Q: The target is a Crinkler effector protein N-terminal domain-containing protein from Glomeraceae.

Target sequence: MANTLTLNCLVIPSAEPESVTRHSITTLKISTNETVDQLRPMIKERWPSLFENILPTNFILRKIDSGVVITISDQISQYNNRQGQRGEEMFPYQLISRHFPQQPPNDKIHIIVEI

Starting nanobody, numbered sequentially along the chain: QVQLVESGGGLVQAGDSLRLSCAASGRGFSDYAMGWFRQALGKEREFVAVISGSGGSTYYTDSVKGRFTISRDNAKNTVYLQMNSLKPEDTAVYYCARFEFNLIIDGYNEDLYDYWGQGTQVTVSS

Predicted complex (target, then binder):
């Protein structure tokens, strides 16, 4: 049965991760029976100028299982300190249910968007 | 428009407990993290605790960690602060406030709260 999920996404520009703020977070609604590729236009619509010059190969989605943090700096540090284990890459043809079979706790970041 | 009304303050002795309540009006209460701040006489207002929109995440300033518990009842549009083992240095006006989104990230920063209650006085005598 398809369910609509609410997923919190954080955009991290790889060239300037220190520029990330709370404004780099967006919440998206997507069905479990949709594909990861369907997240891309939703994300681009939130920040059209930011994604204007982003090549498709530089637009990576990663599922993360981060702890609860109080600052965006701690979230970035937690993400960076997992070199080689920055979370599972979400490939375009995979169903959302492959990564999120049910609503995850809505009080954390679920997806990192690397650009 | 959102209104926040605190209650439960009073005069107590050191070691006592108090429970503060904050009733919120309006819709979408669970879409917003809620915070408690306090301001002692002659001091800057300081962060005490924040709870996520769902209630699943909490964070506390170091001086109250282990003694205070923030909680919420989204069915009643109410956030609570259970204050145990009160000390004279906890004496302050306590304010509840609504954060700009449902996560607690940057929730220590009072500038990111868009609605504030009038405050309730807590006085802890030695």
């Amino acid at each position: 049965m398809a369910n609509t999920l609410t997923l919190n996404c954080l955009v991290i520009p790889s060239a300037e991760p220190e520029s990330v703020t709370r404004h780099s977070i967006t919440t998206l609604k997507i069905s479990t029976n949709e594909t990861v590729d369907q997240l891309r236009p939703m994300i681009k619509e939130r920040w059209p100028s930011l994604f204007e010059n982003i090549l498709p190969t530089n637009f990576i989605l990663r599922k993360i299982d981060s702890g609860v943090v109080i600052t965006i700096s701690d979230q970035i540090s937690q993400y960076n300190n997992r070199q080689g284990q920055r979370g599972e890459e979400m490939f375009p043809y995979q169903l959302i249910s492959r990564h999120f079979p049910q609503q995850p706790p809505n009080d954390k970041i679920h997806i990192i968007v690397e650009i | 428009q959102v209104q926040l009304v605190e209650s439960g303050g009073g005069l107590v002795q050191a070691g006592d407990s108090l429970r503060l309540s904050c009733a919120a009006s309006g819709r979408g209460f669970s879409d917003y993290a809620m915070g408690w701040f306090r301001q002692a006489l002659g001091k800057e207002r300081e962060f005490v605790a924040v709870i996520s929109g769902s209630g699943g995440s909490t964070y506390y300033t170091d001086s109250v960690k282990g003694r205070f518990t923030i909680s919420r009842d989204n069915a009643k549009n109410t956030v609570y602060l259970q204050m145990n083992s009160l000390k004279p240095e906890d004496t302050a006006v306590y304010y509840c406030a609504r954060f700009e989104f449902n996560l607690i990230i940057d929730g220590y920063n009072e500038d990111l709260y868009d609605y504030w209650g009038q405050g309730t006085q807590v006085t802890v005598s030695s």

A: Every structure and outcome here reflects how a prediction model sees the interface, and none is a laboratory measurement.

Q: Is the binder variant with S57D and I104A better, worse or tied with the start?

A: Worse, by prediction. The mutations add a negative charge to CDR2 and shorten a hydrophobic side chain in CDR3. Neither design is placed reliably on the target, so contacts can't explain the difference.

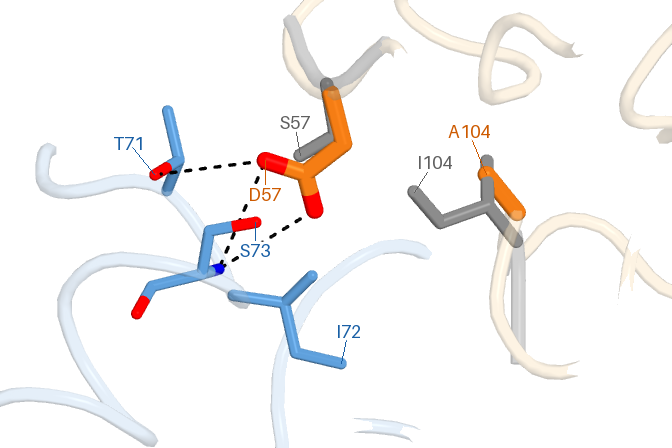
S57D and I104A near target Thr71, Ile72 and Ser73, with the old binder laid onto the new pose, old side chains in gray, new ones in orange and target residues in blue. In every panel, a dashed line is a polar contact in that particular model; the text counts only contacts that most of the models share.

Q: True or false: compared with the start, D106I changes binding very little.

A: False; predicted binding deteriorates. An acidic CDR3 residue becomes a branched, hydrophobic one. The aspartate may be useful there, but without a dependable pose for either design, its role is unclear.

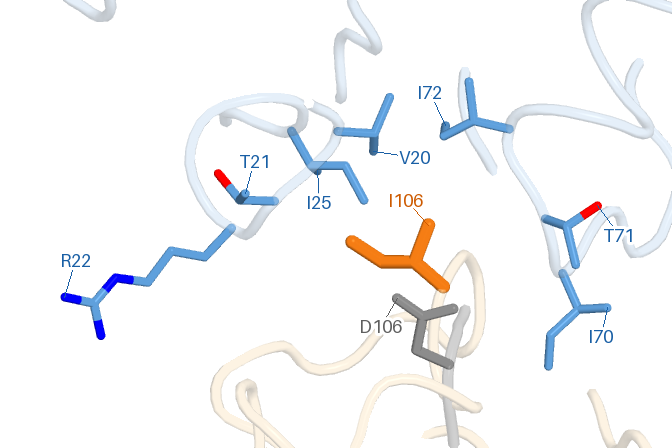
D106I with target residues including Arg22, Ile25, Ile70 and Ile72.

Q: Does L112A raise binding?

A: It does in the prediction, and this becomes the best design so far. The binder now has a well-defined pose, with its CDR3 residue Ala112 resting against target Arg22. The larger leucine may have kept the loop from settling there.

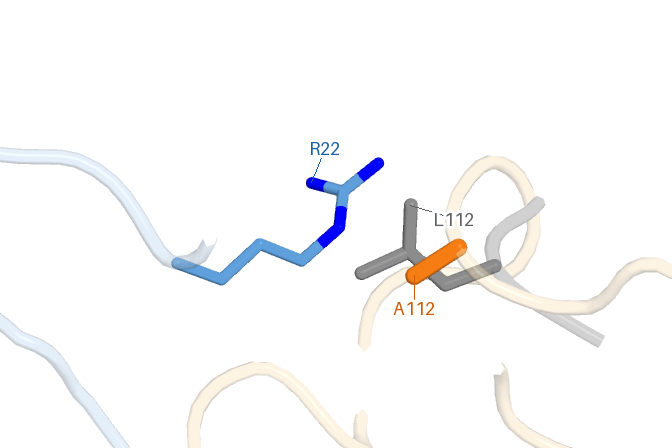
L112A beside target Arg22.

Q: With L112A kept, would D106W and Y108L make the binder better?

A: Probably not; it looks far worse. Binder Asp106 forms a salt bridge with target Arg22 and a backbone-to-backbone hydrogen bond with target Ile70, while binder Tyr108 lies against target Thr71. The variant has no reliable pose. Tryptophan cannot replace the charge and leucine lacks the flat ring, so either could be responsible.

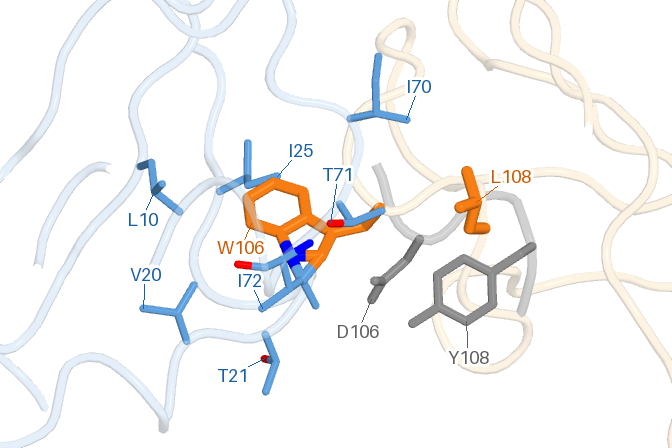
D106W and Y108L with target residues including Ile25, Ile70, Thr71 and Ile72.

Q: How would you tag G56S with G107A: better, worse or tie?

A: Worse, as modelled. Binder Gly56 only grazes target Asp107, and serine adds a hydrogen bond to it. Binder position 107 brushes target Ile70 as either glycine or alanine. Elsewhere, binder Tyr108 gains contact with target Ile70, but binder Phe101 leaves target Ile25. Replacing flexible glycines may shift the loops at a cost the new contacts don't repay.

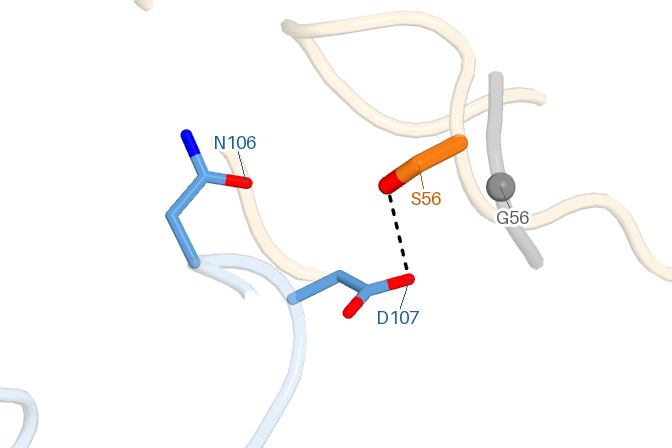
G56S beside target Asn106 and Asp107.

Q: True or false: F101W with I104L leaves binding close to that of the best design so far.

A: False; binding is predicted to weaken. In CDR3, Trp101 keeps the phenylalanine's contacts with target Arg22 and Ile25. Binder Ile104 spans target Val68 and Ile70, whereas leucine reaches only Val68, and binder Ala112 also loses target Arg22. Leucine's different branching may fit less well, though the larger tryptophan could also move the loop.

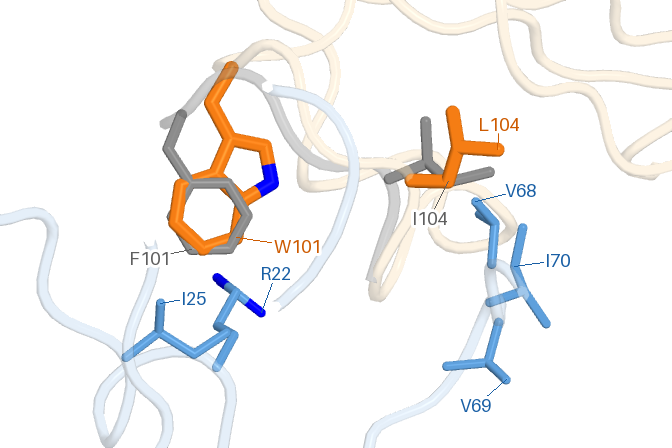
F101W and I104L with target Arg22, Ile25, Val68 and Ile70.

Q: Say whether L103W with A112E raises binding.

A: It doesn't; it sharply lowers predicted binding. Binder Leu103, in CDR3, nestles against target Ile25, Asp107 and Lys108, and binder Ala112 touches target Arg22. Glutamate might seem a natural partner for arginine, yet the variant has no convincing placement. Both mutations add bulk, so crowding at either site is plausible.

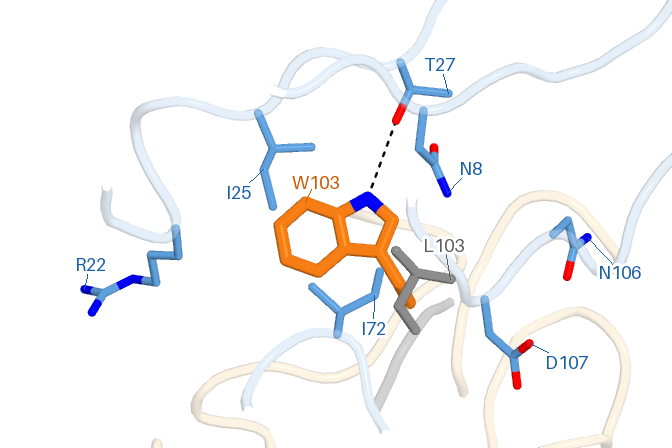
L103W with target residues including Asn8, Ile25 and Asp107.

Q: Would Y59R with I104L improve the binder?

A: Probably not; the prediction is much worse. Binder Tyr59 in CDR2 and Ile104 in CDR3 both cover target Ile70, and after the mutations the pose becomes uncertain. A charged arginine may suit that nonpolar surface poorly. The earlier I104L variant retains a pose, which casts suspicion on Y59R without isolating it.

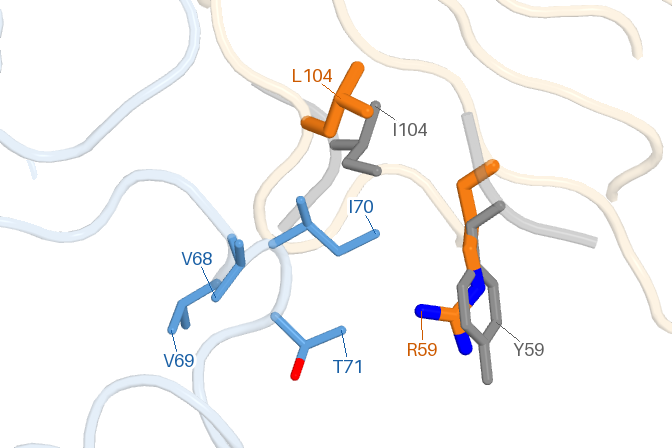
Y59R and I104L along target Val68, Val69, Ile70 and Thr71.

Q: Better, worse or tie for S54D with Y108F?

A: Better, by prediction, and both are carried forward. In CDR2, Ser54 hardly reaches target Asn106 and Asp107, while aspartate presses against Asn106 and hydrogen-bonds to its backbone, despite the nearby negative charge of Asp107. Binder Phe108 keeps the tyrosine's contact with target Thr71, suggesting the hydroxyl is dispensable. Binder Asn102 also gains hydrogen bonds to target Asn8 and Asn106. The richer polar network may explain the gain, but neither mutation is tested alone.

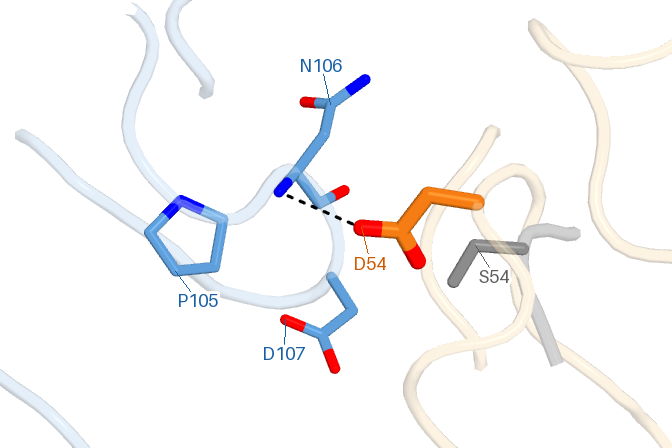
S54D beside target Pro105, Asn106 and Asp107.

Q: True or false: adding I104L and A112P to that design makes little difference to binding.

A: False; computed binding falls steeply. Binder Ile104 sits on target Val68 and Ile70, and binder Ala112 on target Arg22, but the variant can't be positioned with confidence. Proline restricts the backbone and removes its amide hydrogen, which could distort CDR3 and compound a poorer fit from leucine.

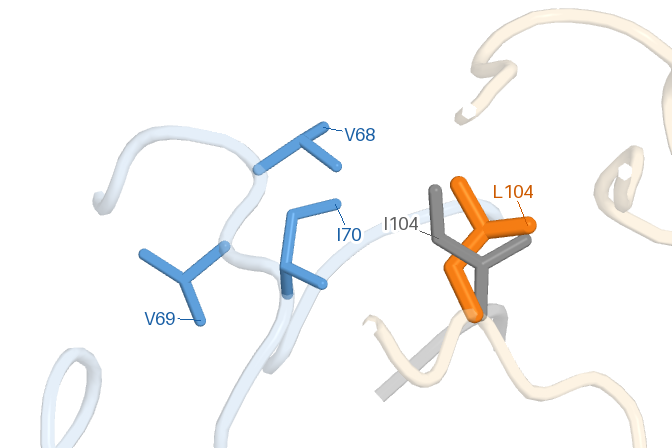
I104L near target Val68, Val69 and Ile70, with the variant laid onto the earlier design's pose.

Q: Does F99V strengthen binding?

A: It doesn't; expected binding drops a long way. Binder Phe99, near the start of CDR3, only skims target Arg22, so its contacts don't explain why valine leaves the pose unresolved. The ring may support the shape of the loop in a way that the smaller side chain cannot.

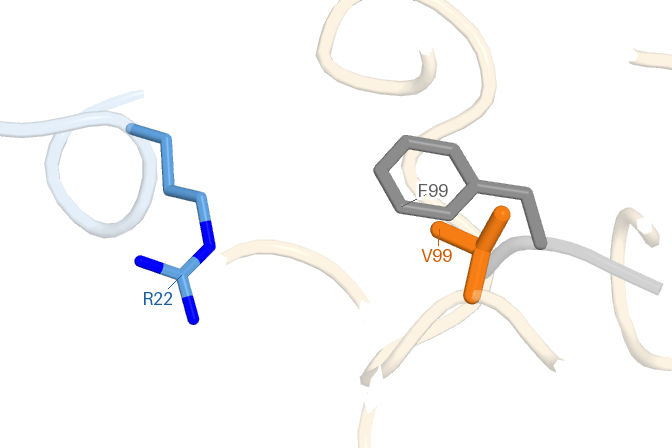
F99V beside target Arg22.

Q: Would Y59N and L103K make a better binder?

A: Probably not; it looks far worse. Binder Tyr59 covers target Ile70, and binder Leu103 is now tucked among target Asn8, Ile25, Asp107, Lys108 and Ile109. No trustworthy pose remains with the mutations. Asparagine gives up the aromatic surface, and lysine brings a charge into a close-fitting site, so both could undermine the packing.

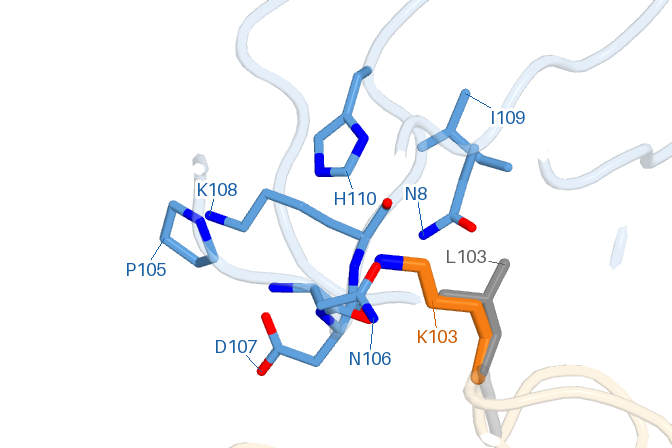
L103K near target Asn8, Asp107, Lys108 and Ile109, with the variant overlaid on the earlier design's pose.

Q: Which tag fits D31E with I105Y: better, worse or tie?

A: Worse, by a wide predicted margin. Binder Asp31 in CDR1 has only glancing contact with target Lys29, whereas binder Ile105 in CDR3 fits among target Val69, Thr71, Ile72 and Ile109. The variant's placement is uncertain. Tyrosine may be too large for that mostly hydrophobic site, although the longer glutamate could contribute.

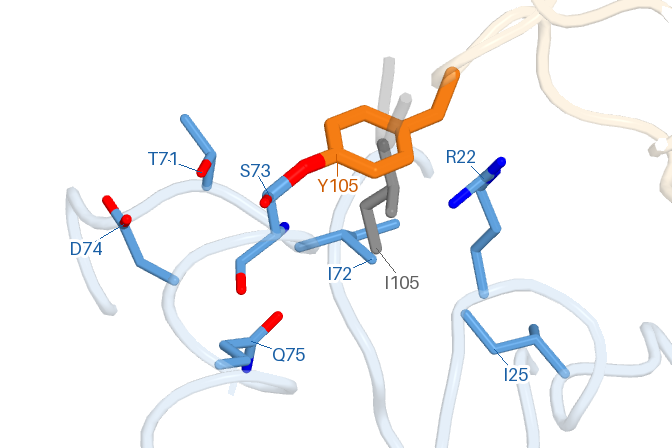
I105Y with target residues including Thr71, Ile72 and Gln75.

Q: True or false: A112Y hardly changes binding relative to the best design so far.

A: False; modelled binding declines. Tyrosine keeps the alanine's contact with target Arg22 and adds a hydrogen bond, and binder Glu100 also comes against that arginine. However, binder Asn102 loses its hydrogen bond to target Asn8, and binder Ile105 parts from target Ile109. Bulk at binder position 112 seems to buy a local gain by disturbing the rest of CDR3.

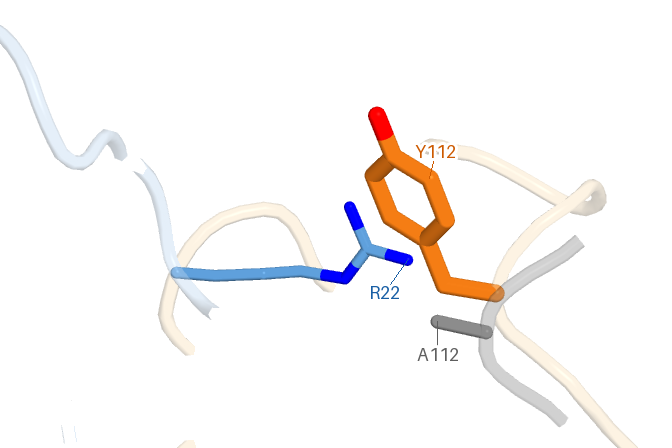
A112Y beside target Arg22.

Q: Say whether S57N with L103Q increases binding.

A: It doesn't; binding is predicted to be much weaker. Binder Ser57 in CDR2 fits against target Val68 and Asp107, hydrogen-bonding to the latter, and binder Leu103 fills the site between target Asn8, Ile25 and the Asp107 to Ile109 stretch. The variant lacks a clear pose. Asparagine may be too large for the serine's place, or glutamine too polar for the leucine's.

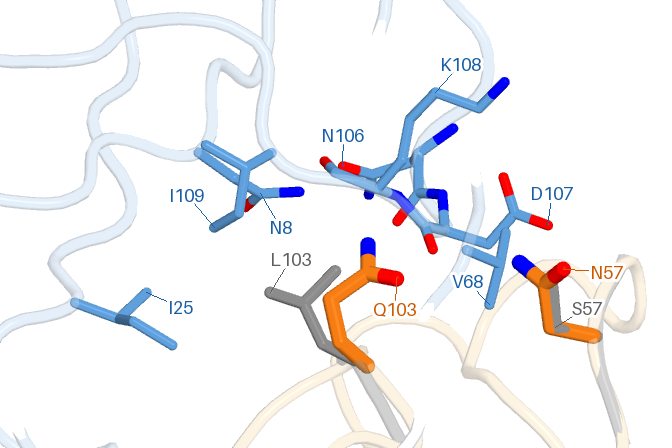
S57N and L103Q near target Asn8, Val68, Asp107 and Ile109, with the variant laid onto the earlier design's pose.

Q: Would N102S with N109E make the binder better?

A: Probably, yes; it looks far better, and both CDR3 mutations are kept. Binder Ser102 preserves the asparagine's hydrogen bonds to target Asn8 and the backbone of target Asn106, and trades the bond to the Asn106 side chain for packing. Binder Glu109, like the asparagine it replaces, only brushes target Arg22.

Elsewhere, the backbones of binder Ser30 and Asp54 gain hydrogen bonds to target Asn106, and binder Ile105 reaches target Gln75, though binder Leu103 loses target Ile25. The smaller serine may let the other loops close around target Asn106, and glutamate may add longer-range attraction to target Arg22. Their shares can't be separated.

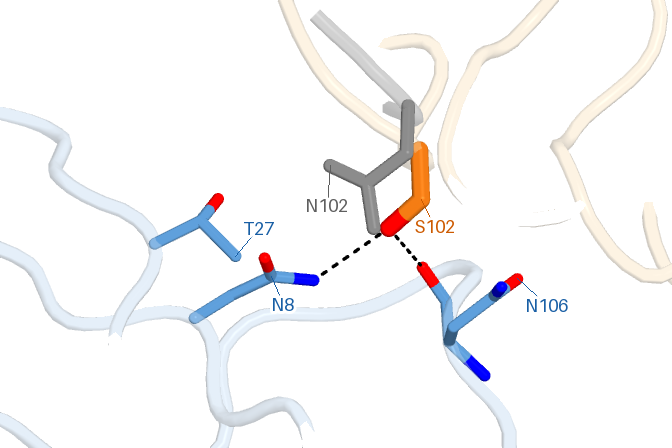
N102S with target Asn8, Thr27 and Asn106.

Q: Against that design, is S57D with I104V better, worse or a tie?

A: Far worse in the prediction. Binder Ser57 hydrogen-bonds to target Asp107, so aspartate would put like charges side by side. Valine is shorter than binder Ile104 and may cover target Val68 and Ile70 less fully. Both reasons are inferences, as the variant has no dependable pose.

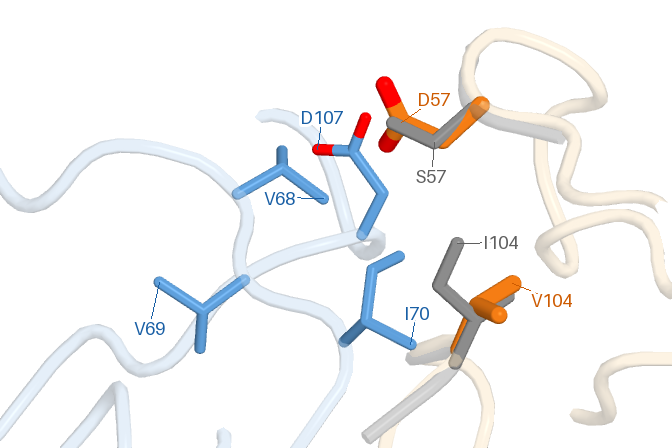
S57D and I104V near target Val68, Ile70 and Asp107, with the variant overlaid on the earlier design's pose.

Q: True or false: I104D with E109D has little effect on binding.

A: False; predicted binding deteriorates greatly. Binder Ile104 shields the nonpolar target residues Val68 and Ile70, while binder Glu109 scarcely meets target Arg22. With both changed to aspartate, the pose is no longer clear. Placing a charge on the hydrophobic patch is the likelier cause, though the pair doesn't prove it.

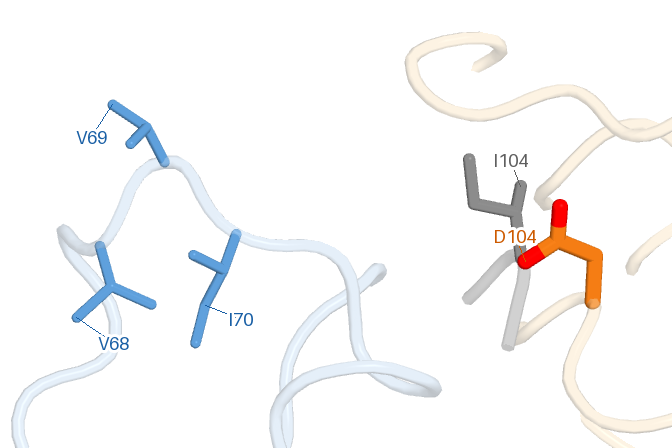
I104D beside target Val68, Val69 and Ile70.

Q: Which design is best overall?

A: The one carrying S54D, N102S, Y108F, N109E and L112A. It is predicted to bind far better than the start, with a confidently modelled interface.

Final sequence: QVQLVESGGGLVQAGDSLRLSCAASGRGFSDYAMGWFRQALGKEREFVAVISGDGGSTYYTDSVKGRFTISRDNAKNTVYLQMNSLKPEDTAVYYCARFEFSLIIDGFEEDAYDYWGQGTQVTVSS

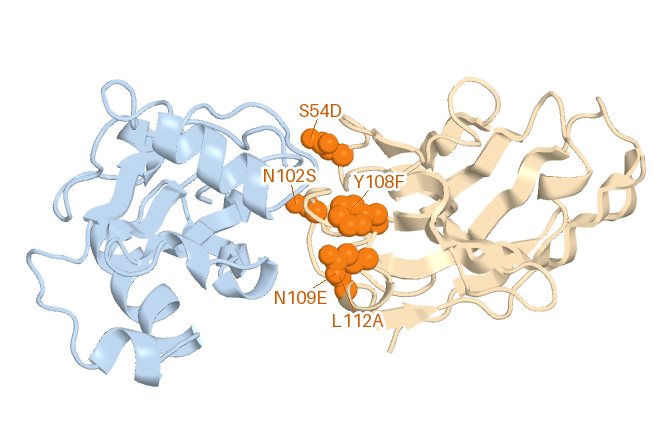
The whole final complex, with the target in pale blue, the binder in pale orange and the side chains that differ from the start as orange spheres.

Q: What does this target want from a binder?

A: The predictions favor a closely fitted hydrophobic stretch in CDR3. Binder Leu103 lies against target Asn8 and Asp107 to Ile109, binder Ile104 covers target Val68 and Ile70, and binder Ile105 sits among target Val69, Thr71, Ile72, Gln75 and Ile109. The rings of binder Tyr59 and Phe108 add cover over target Ile70, whose backbone pairs with that of binder Asp106, while binder Phe101 meets target Ile25.

Around that core, they favor compact polar side chains: binder Asp54 and Ser102 engage target Asn106, and binder Ser57 bonds to target Asp107. Acidic residues meet the target's positive charges, with binder Asp31 bridging to target Lys29, and binder Glu100 and Asp111 to target Arg22. Beside that arginine, a small alanine does best of the residues tried at binder position 112.

Single mutations argue against leucine or tyrosine at binder position 112, valine at 99 and isoleucine at 106. Paired mutations suggest, less firmly, avoiding bulky or polar replacements at 103 to 105, even conservative swaps of Ile104, loss of the ring at 59, and larger or acidic residues at 57. An added hydrogen bond is not enough by itself, and the predictions favor designs in which the surrounding loops still fit.